# Substitutions in a minibinder against a Kitasatospora immunity protein

A glutamate set between two cysteines, in a loop that also bears a pair of histidines, marks this site on the immunity protein 35 domain-containing protein of Kitasatospora sp. Root187. Nearby, a helix offers leucine, phenylalanine and tyrosine side chains.

Target sequence: MAYYADLSRYSYLTDDEDRVIEVVDIPDGCIYFVPGSPRLNVGWLGDSCRPGPVDAALVAALREIAAHQRVNVTRGYHHCEIGACPDLLSLENFYTGTEETRGDREIRVPGEHGVVFAAPALVAHYVEAHGYQPPAAFAAATKAFAAQGGHIGEPSWVPPDADRDY

Starting binder, 68 residues: MLKYKGYEIEVKIIEARGDDILELRFIRGKRSYPTYFILDDEFPPEEIKKMDDEELLKFLKKYFLRGV

Computed backbone of the complex, before any changes:
């Protein structure tokens, strides 16, 4: 539901003092912190995108990352607002758990030069169903990150002074 | 009736598979977008049903509309 231009500075989840925060769920609790570097938005679409060819390898990588990362999990599900969407949320698919690219969380993908991309988990749906063309740097970083298994376990960019709630 | 960030919101409580489900339907123009939450003991359906529109919007903003 929130729209942000690609490669703009992330400003979505904040604390009571309007500082950008990041909350990462882990098996025994969560880690939360103020990010040490700015996050760059990717895939925070409104009700349209310019369609292009679907990169199946990118879709697979995004789904793999979203299956293992639980960043900024919310109670609700964001939904796709793009026109003739084939994958509308329903009560049936809510119960079956068939929505692997849920709109209830975000992902983080490290790029070059200390950049960290921030995307809604729904970004995989935007690429697959609507031909969304993300920035090339994000697409390349995503495939490399998934191939190296970097999305599994505690993210490397968590600062040493992060708060941990077990 | 309820309005939030350019949407009209319809609120329903549904019983399904032994759960009480809060359905929020976001309406803009001719389209609507449902979302669902399982209500646990913290959110009794009876208390939600008693709320007027102003109370209901404040409640939803606090517990369910973060991230929308």
């Amino acid at each position: 539901m929130a729209y942000y231009a690609d490669l703009s500075r992330y400003s979505y989840l904040t604390d009571d003092e309007d500082r950008v925060i990041e909350v990462v769920d882990i098996p025994d609790g969560c880690i939360y912190f103020v990010p040490g570097s700015p996050r760059l938005n990717v895939g925070w679409l409104g009700d349209s995108c310019r369609p292009g060819p679907v990169d199946a390898a990118l879709v697979a990588a995004l789904r793999e990352i979203a299956a293992h990362q639980r960043v900024n999990v919310t109670r609700g599900y964001h939904h796709c607002e793009i026109g003739a969407c084939p994958d509308l949320l329903s009560l049936e698919n809510f119960y079956t758990g068939t929505e692997e690219t849920r709109g209830d969380r975000e992902i983080r993908v490290p790029g070059e030069h200390g950049v960290v991309f921030a995307a809604p988990a729904l970004v995989a749906h935007y690429v697959e169903a609507h031909g969304y063309q993300p920035p090339a740097a994000f697409a390349a970083a995503t495939k490399a990150f998934a191939a190296q298994g970097g999305h599994i376990g505690e993210p490397s960019w968590v600062p040493p002074d992060a708060d941990r709630d077990y | 009736m309820l309005k939030y960030k350019g949407y009209e919101i319809e609120v329903k409580i549904i019983e399904a598979r032994g759960d009480d489900i809060l359905e929020l339907r976001f309406i803009r123009g001719k389209r609507s977008y449902p979302t669902y939450f399982i209500l646990d003991d913290e959110f009794p359906p009876e208390e939600i049903k008693k709320m007027d529109d102003e109370e209901l919007l404040k409640f939803l903003k606090k517990y369910f509309l973060r991230g929308v």

All structures here are predictions, and every effect on binding is computed from them rather than measured. Each round makes one substitution in the binder and compares the result with the reference, the best design so far.

## 1. Y7→F

Y7→F, in the binder's second strand, is predicted to be neutral. Removing the hydroxyl costs a hydrogen bond to target E81, but the ring now rests against target M1 and binder V68 reaches target G76, which may compensate. Y7 stays.

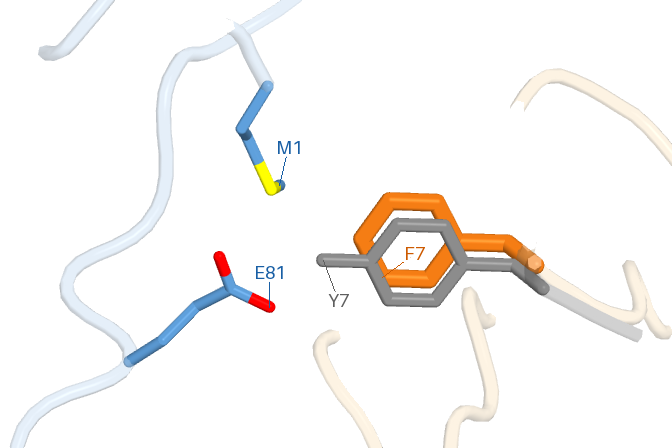
Y7→F near target M1 and E81, with the old side chain gray, the new one orange and target residues blue. Throughout, dashed lines are the polar contacts of just the one model drawn; the discussion ignores those that don't recur across predictions.

## 2. I21→V

Shortening the third strand with one methyl group fewer on a side chain, I21→V, leaves the ranking about the same. Both residues only graze target L91 and Y95, so there is little contact to lose. The reference keeps I21.

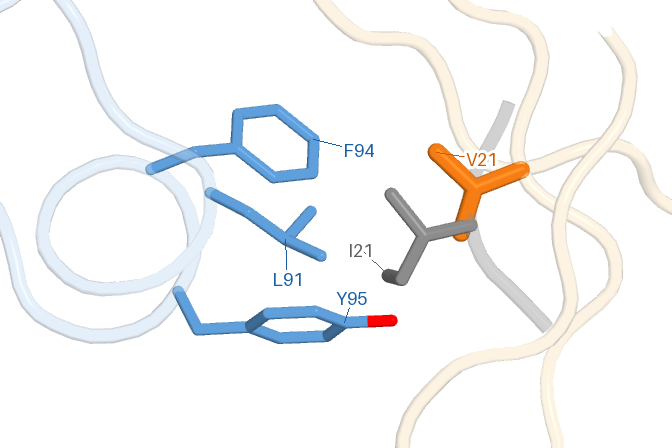
I21→V with target L91, F94 and Y95.

## 3. A16→L

A16→L, in the second strand, is expected to leave affinity unchanged. Leucine keeps the backbone hydrogen bond to target Y95 and adds packing against that residue and L91. The extra nonpolar contact brings no evident benefit, and alanine remains.

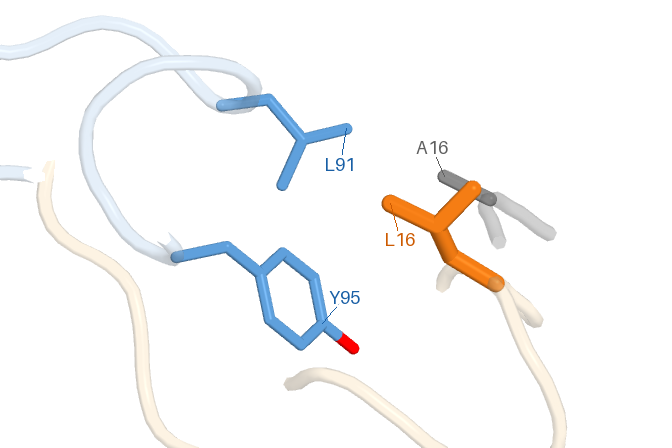
A16→L with target L91 and Y95.

## 4. Y33→W

Y33→W, in the fourth strand, ranks better. Tryptophan lies against target H79 and E81, as tyrosine does, and adds a hydrogen bond to the backbone of target C80. Its indole NH plausibly anchors the broad ring to this loop. Binder Y7 also gains packing on target E81, and binder R31 bonds to the target backbone at C85. This variant becomes the reference.

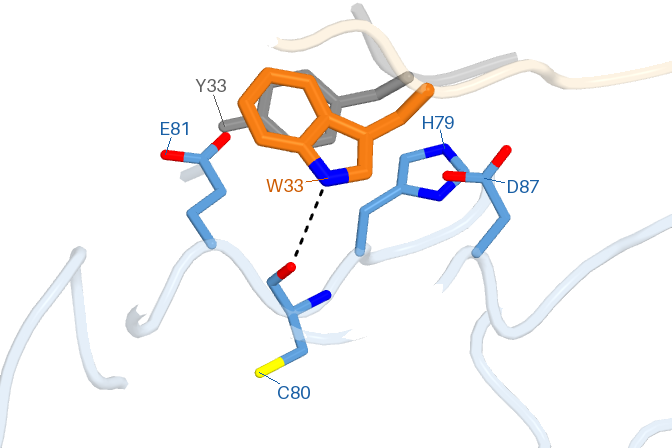
Y33→W with target H79, C80, E81 and D87.

## 5. Y63→F

The predicted effect of Y63→F, in the second helix, is neutral. This position hydrogen-bonds to target R75 through its own backbone, which phenylalanine does equally well without a hydroxyl. Y63 is retained.

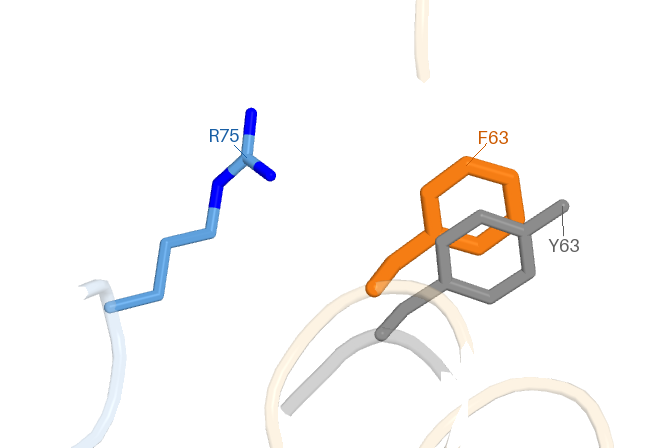
Y63→F beside target R75.

## 6. R28→Y

R28→Y, in the third strand, ranks far lower. Arginine forms a salt bridge with target E81, whereas the tyrosine variant has no reliably predicted placement on the target. Losing the positive partner for that carboxylate is a likely cause, so the reference's arginine looks well matched and stays.

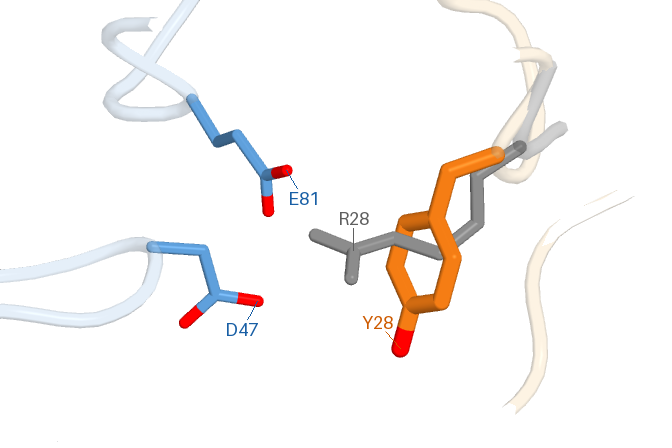
R28→Y near target D47 and E81, with the variant overlaid on the earlier design's pose.

## 7. P34→L

P34→L, in the fourth strand, is predicted to be strongly deleterious. Proline's backbone hydrogen-bonds to target H79, and with leucine the binding mode becomes uncertain. Leucine has the same carbonyl, so proline's contribution may be to hold the backbone in shape beside binder W33. P34 stays.

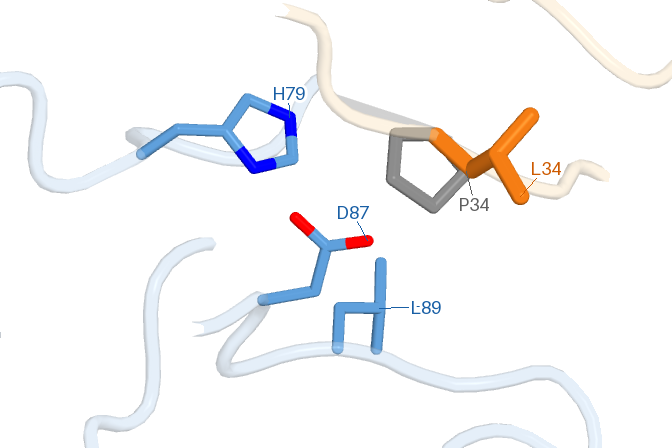
P34→L near target H79, D87 and L89, with the variant overlaid on the earlier design's pose.

## 8. D19→L

D19→L, in the third strand, is expected to reduce affinity. Aspartate hydrogen-bonds to target Y95, a role that leucine's hydrocarbon side chain cannot fill, and the variant does not dock convincingly. This part of the tyrosine seems to prefer a polar partner. D19 is kept.

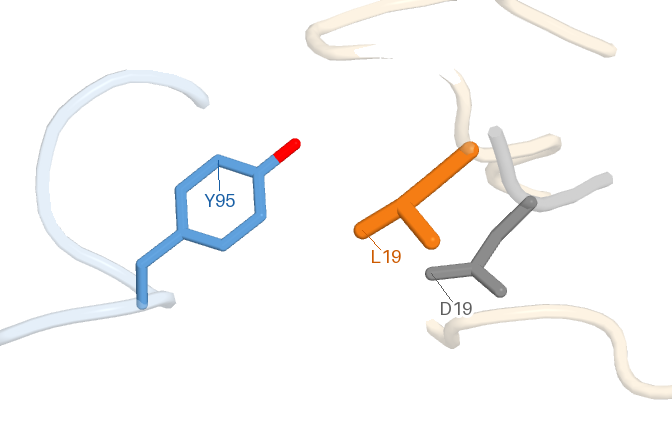
D19→L beside target Y95.

## 9. I38→P

With I38→P, in the fourth strand, the design ranks worse. Isoleucine leans on target F94, while the proline variant yields no trustworthy complex. Proline lacks a backbone NH and may distort the strand here. The substitution is discarded.

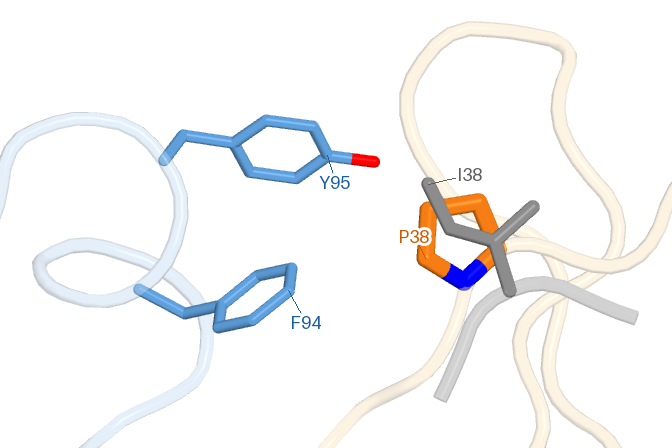
I38→P with target F94 and Y95.

## 10. A16→Y

A16→Y is predicted to be beneficial. Alanine touches target Y95 and bonds to it through the backbone; tyrosine covers both L91 and Y95, and the backbone bond passes to binder R17. Binder I21 and L38's predecessor aside, the shift is local.

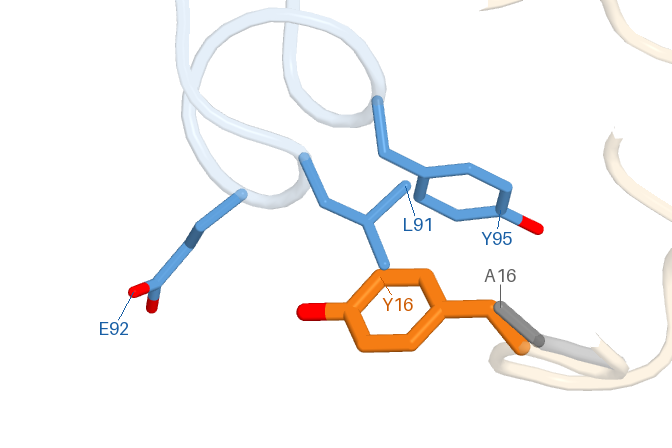
A16→Y with target L91, E92 and Y95.

## 11. I14→W

I14→W, in the second strand, ranks much worse. Isoleucine only brushes target L91, and the tryptophan variant cannot be placed with confidence. The large ring may crowd the interface or disturb the binder's own fold. The reference, which now carries Y16, keeps I14.

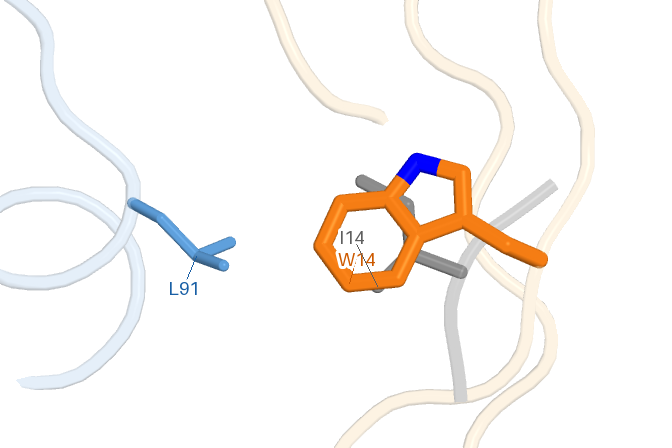
I14→W beside target L91.

## 12. G67→Y

G67→Y, in the binder's terminal loop, is expected to enhance affinity. Glycine offers only a backbone hydrogen bond to target Y12. Tyrosine preserves it and spreads over target M1, T74, G76, Y77 and H78, probably filling space that glycine leaves empty. Other contacts shift: binder Y7 and F26 gain packing on target H79, while binder P34 loses its bond there. Y67 joins the reference.

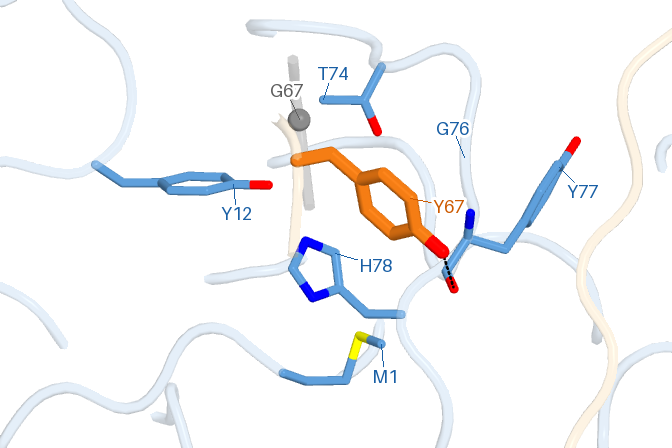
G67→Y with target M1, Y12, T74, G76, Y77 and H78.

## 13. F64→L

F64→L, in the second helix, ranks lower. Phenylalanine lies against target R75, which leucine scarcely reaches; a flat aromatic face may suit arginine better. Binder Y7 and F26 also lose packing on target H79, and new contacts, including a salt bridge from binder R28 to target D47, do not make up the difference. F64 remains.

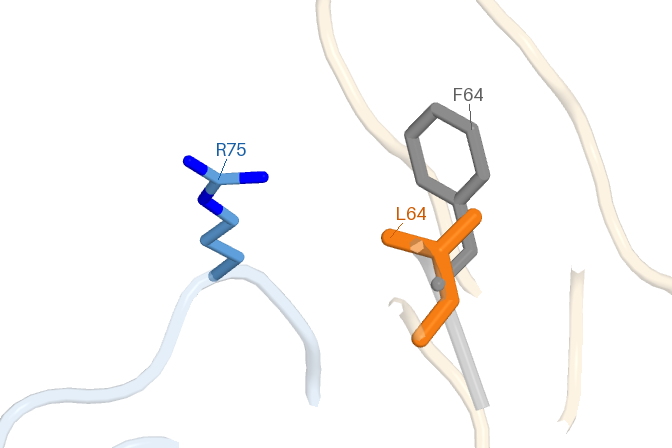
F64→L beside target R75.

## 14. Y63→R

Y63→R makes no appreciable difference to the ranking. In this reference, tyrosine hardly contacts target R75, and the same holds for arginine. Together with round 5, this suggests a tolerant position. Y63 stays.

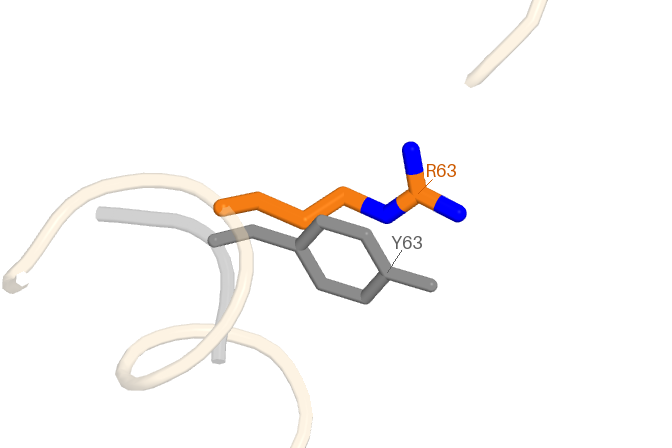
Y63→R, with no target residue close enough to be drawn.

## 15. W33→Y

Restoring the original residue with W33→Y is predicted to be strongly deleterious. Tyrosine still meets target H79 and E81, but the hydrogen bond to the C80 backbone disappears, and binder Y7 loses contacts with target M1 and H79. This supports the inference from round 4 that the indole secures the loop. W33 is retained.

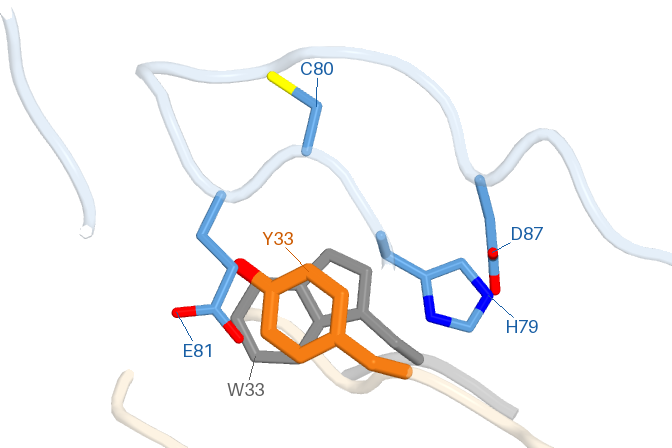
W33→Y with target H79, C80, E81 and D87.

## 16. Y16→N

Y16→N is predicted to be neutral. Asparagine keeps the contact with target L91 and the backbone bond to Y95, but gives up packing on Y95 and a hydrogen bond to target E92. That so small a residue serves as well argues against crediting the aromatic ring alone for round 10. Y16 stays.

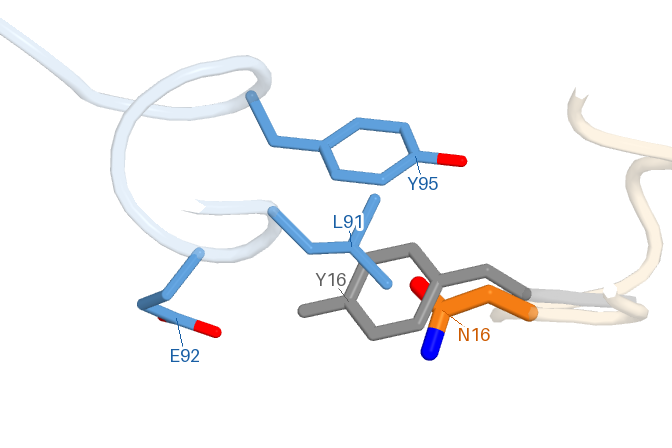
Y16→N with target L91, E92 and Y95.

## 17. V68→L

V68→L, at the binder's C-terminus, ranks level with the reference. Valine rests on target M1, whereas leucine barely meets it, and binder F26 and Y67 lose their hold on M1 too. These contacts appear dispensable. Valine is kept.

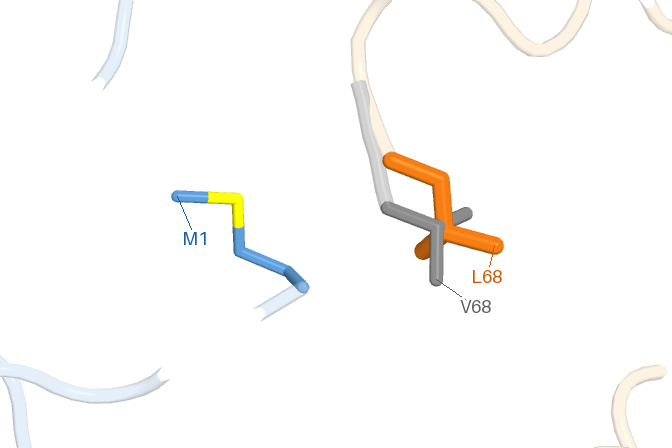
V68→L beside target M1.

## 18. I38→L

I38→L ranks higher. Leucine touches target F94 less than isoleucine does, but binder I21 now packs against that ring. Moving the side-chain branch may let the nonpolar cluster settle more comfortably, though the contacts do not clearly explain the gain; binder Y16 even loses its backbone bond to target Y95. L38 is carried forward.

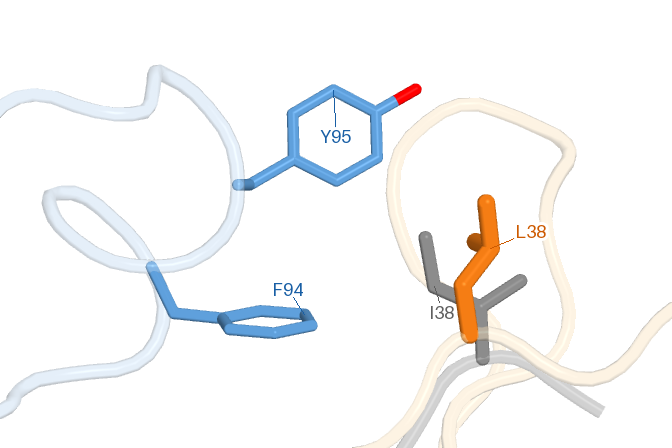
I38→L with target F94 and Y95.

## 19. F59→Y

For F59→Y, in the second helix, the prediction is neutral. Neither ring makes a lasting contact with the target, so the added hydroxyl has no partner there. F59 remains.

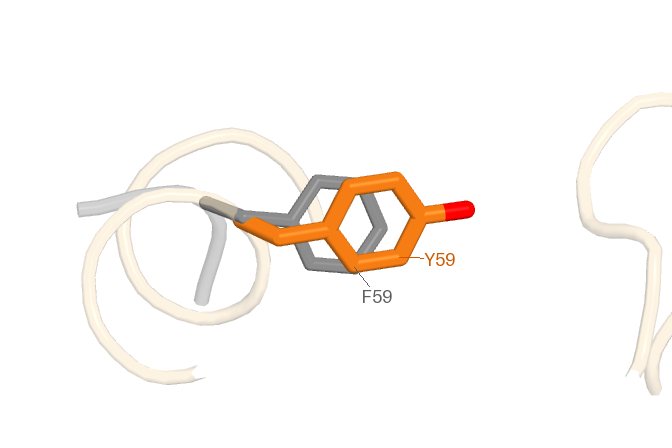
F59→Y, with no target residue close enough to be drawn.

## What the predictions favor

The best design is that of round 18, combining Y33→W, A16→Y, G67→Y and I38→L. It ranks far better than the start, and its interface is predicted with confidence.

Final binder: MLKYKGYEIEVKIIEYRGDDILELRFIRGKRSWPTYFLLDDEFPPEEIKKMDDEELLKFLKKYFLRYV

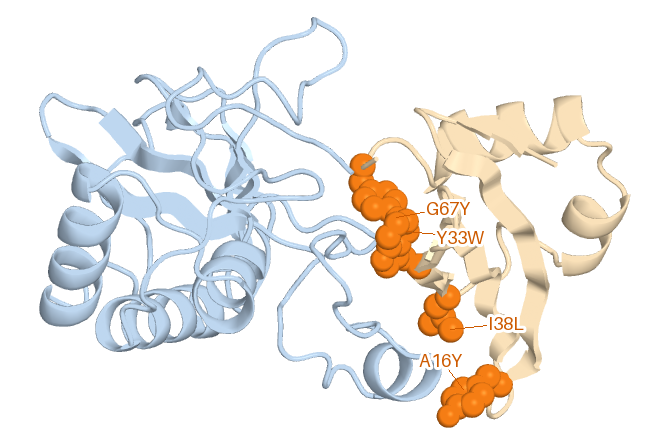
The final complex, with the target pale blue, the binder pale orange and side chains that differ from the start as orange spheres.

At the target's H79–E81 loop, the predictions favor binder W33 for packing and a hydrogen bond, R28 for its positive charge, and P34 beside them. Around target T74–Y77, they favor tyrosine over glycine at binder position 67, with F37 against target R75 and G76, and phenylalanine over leucine at position 64.

The target helix bearing L91, F94 and Y95 takes nonpolar packing from binder I14, I21 and Y36, plus a hydrogen bond from D19. Binder position 38 does best with leucine, and position 16 with tyrosine, though asparagine ranks similarly. Positions 59, 63 and 68 tolerate the substitutions tried.

The changes to avoid, by these predictions, are tryptophan at 14, proline at 38, leucine at 19, 34 or 64, and tyrosine at 28 or 33.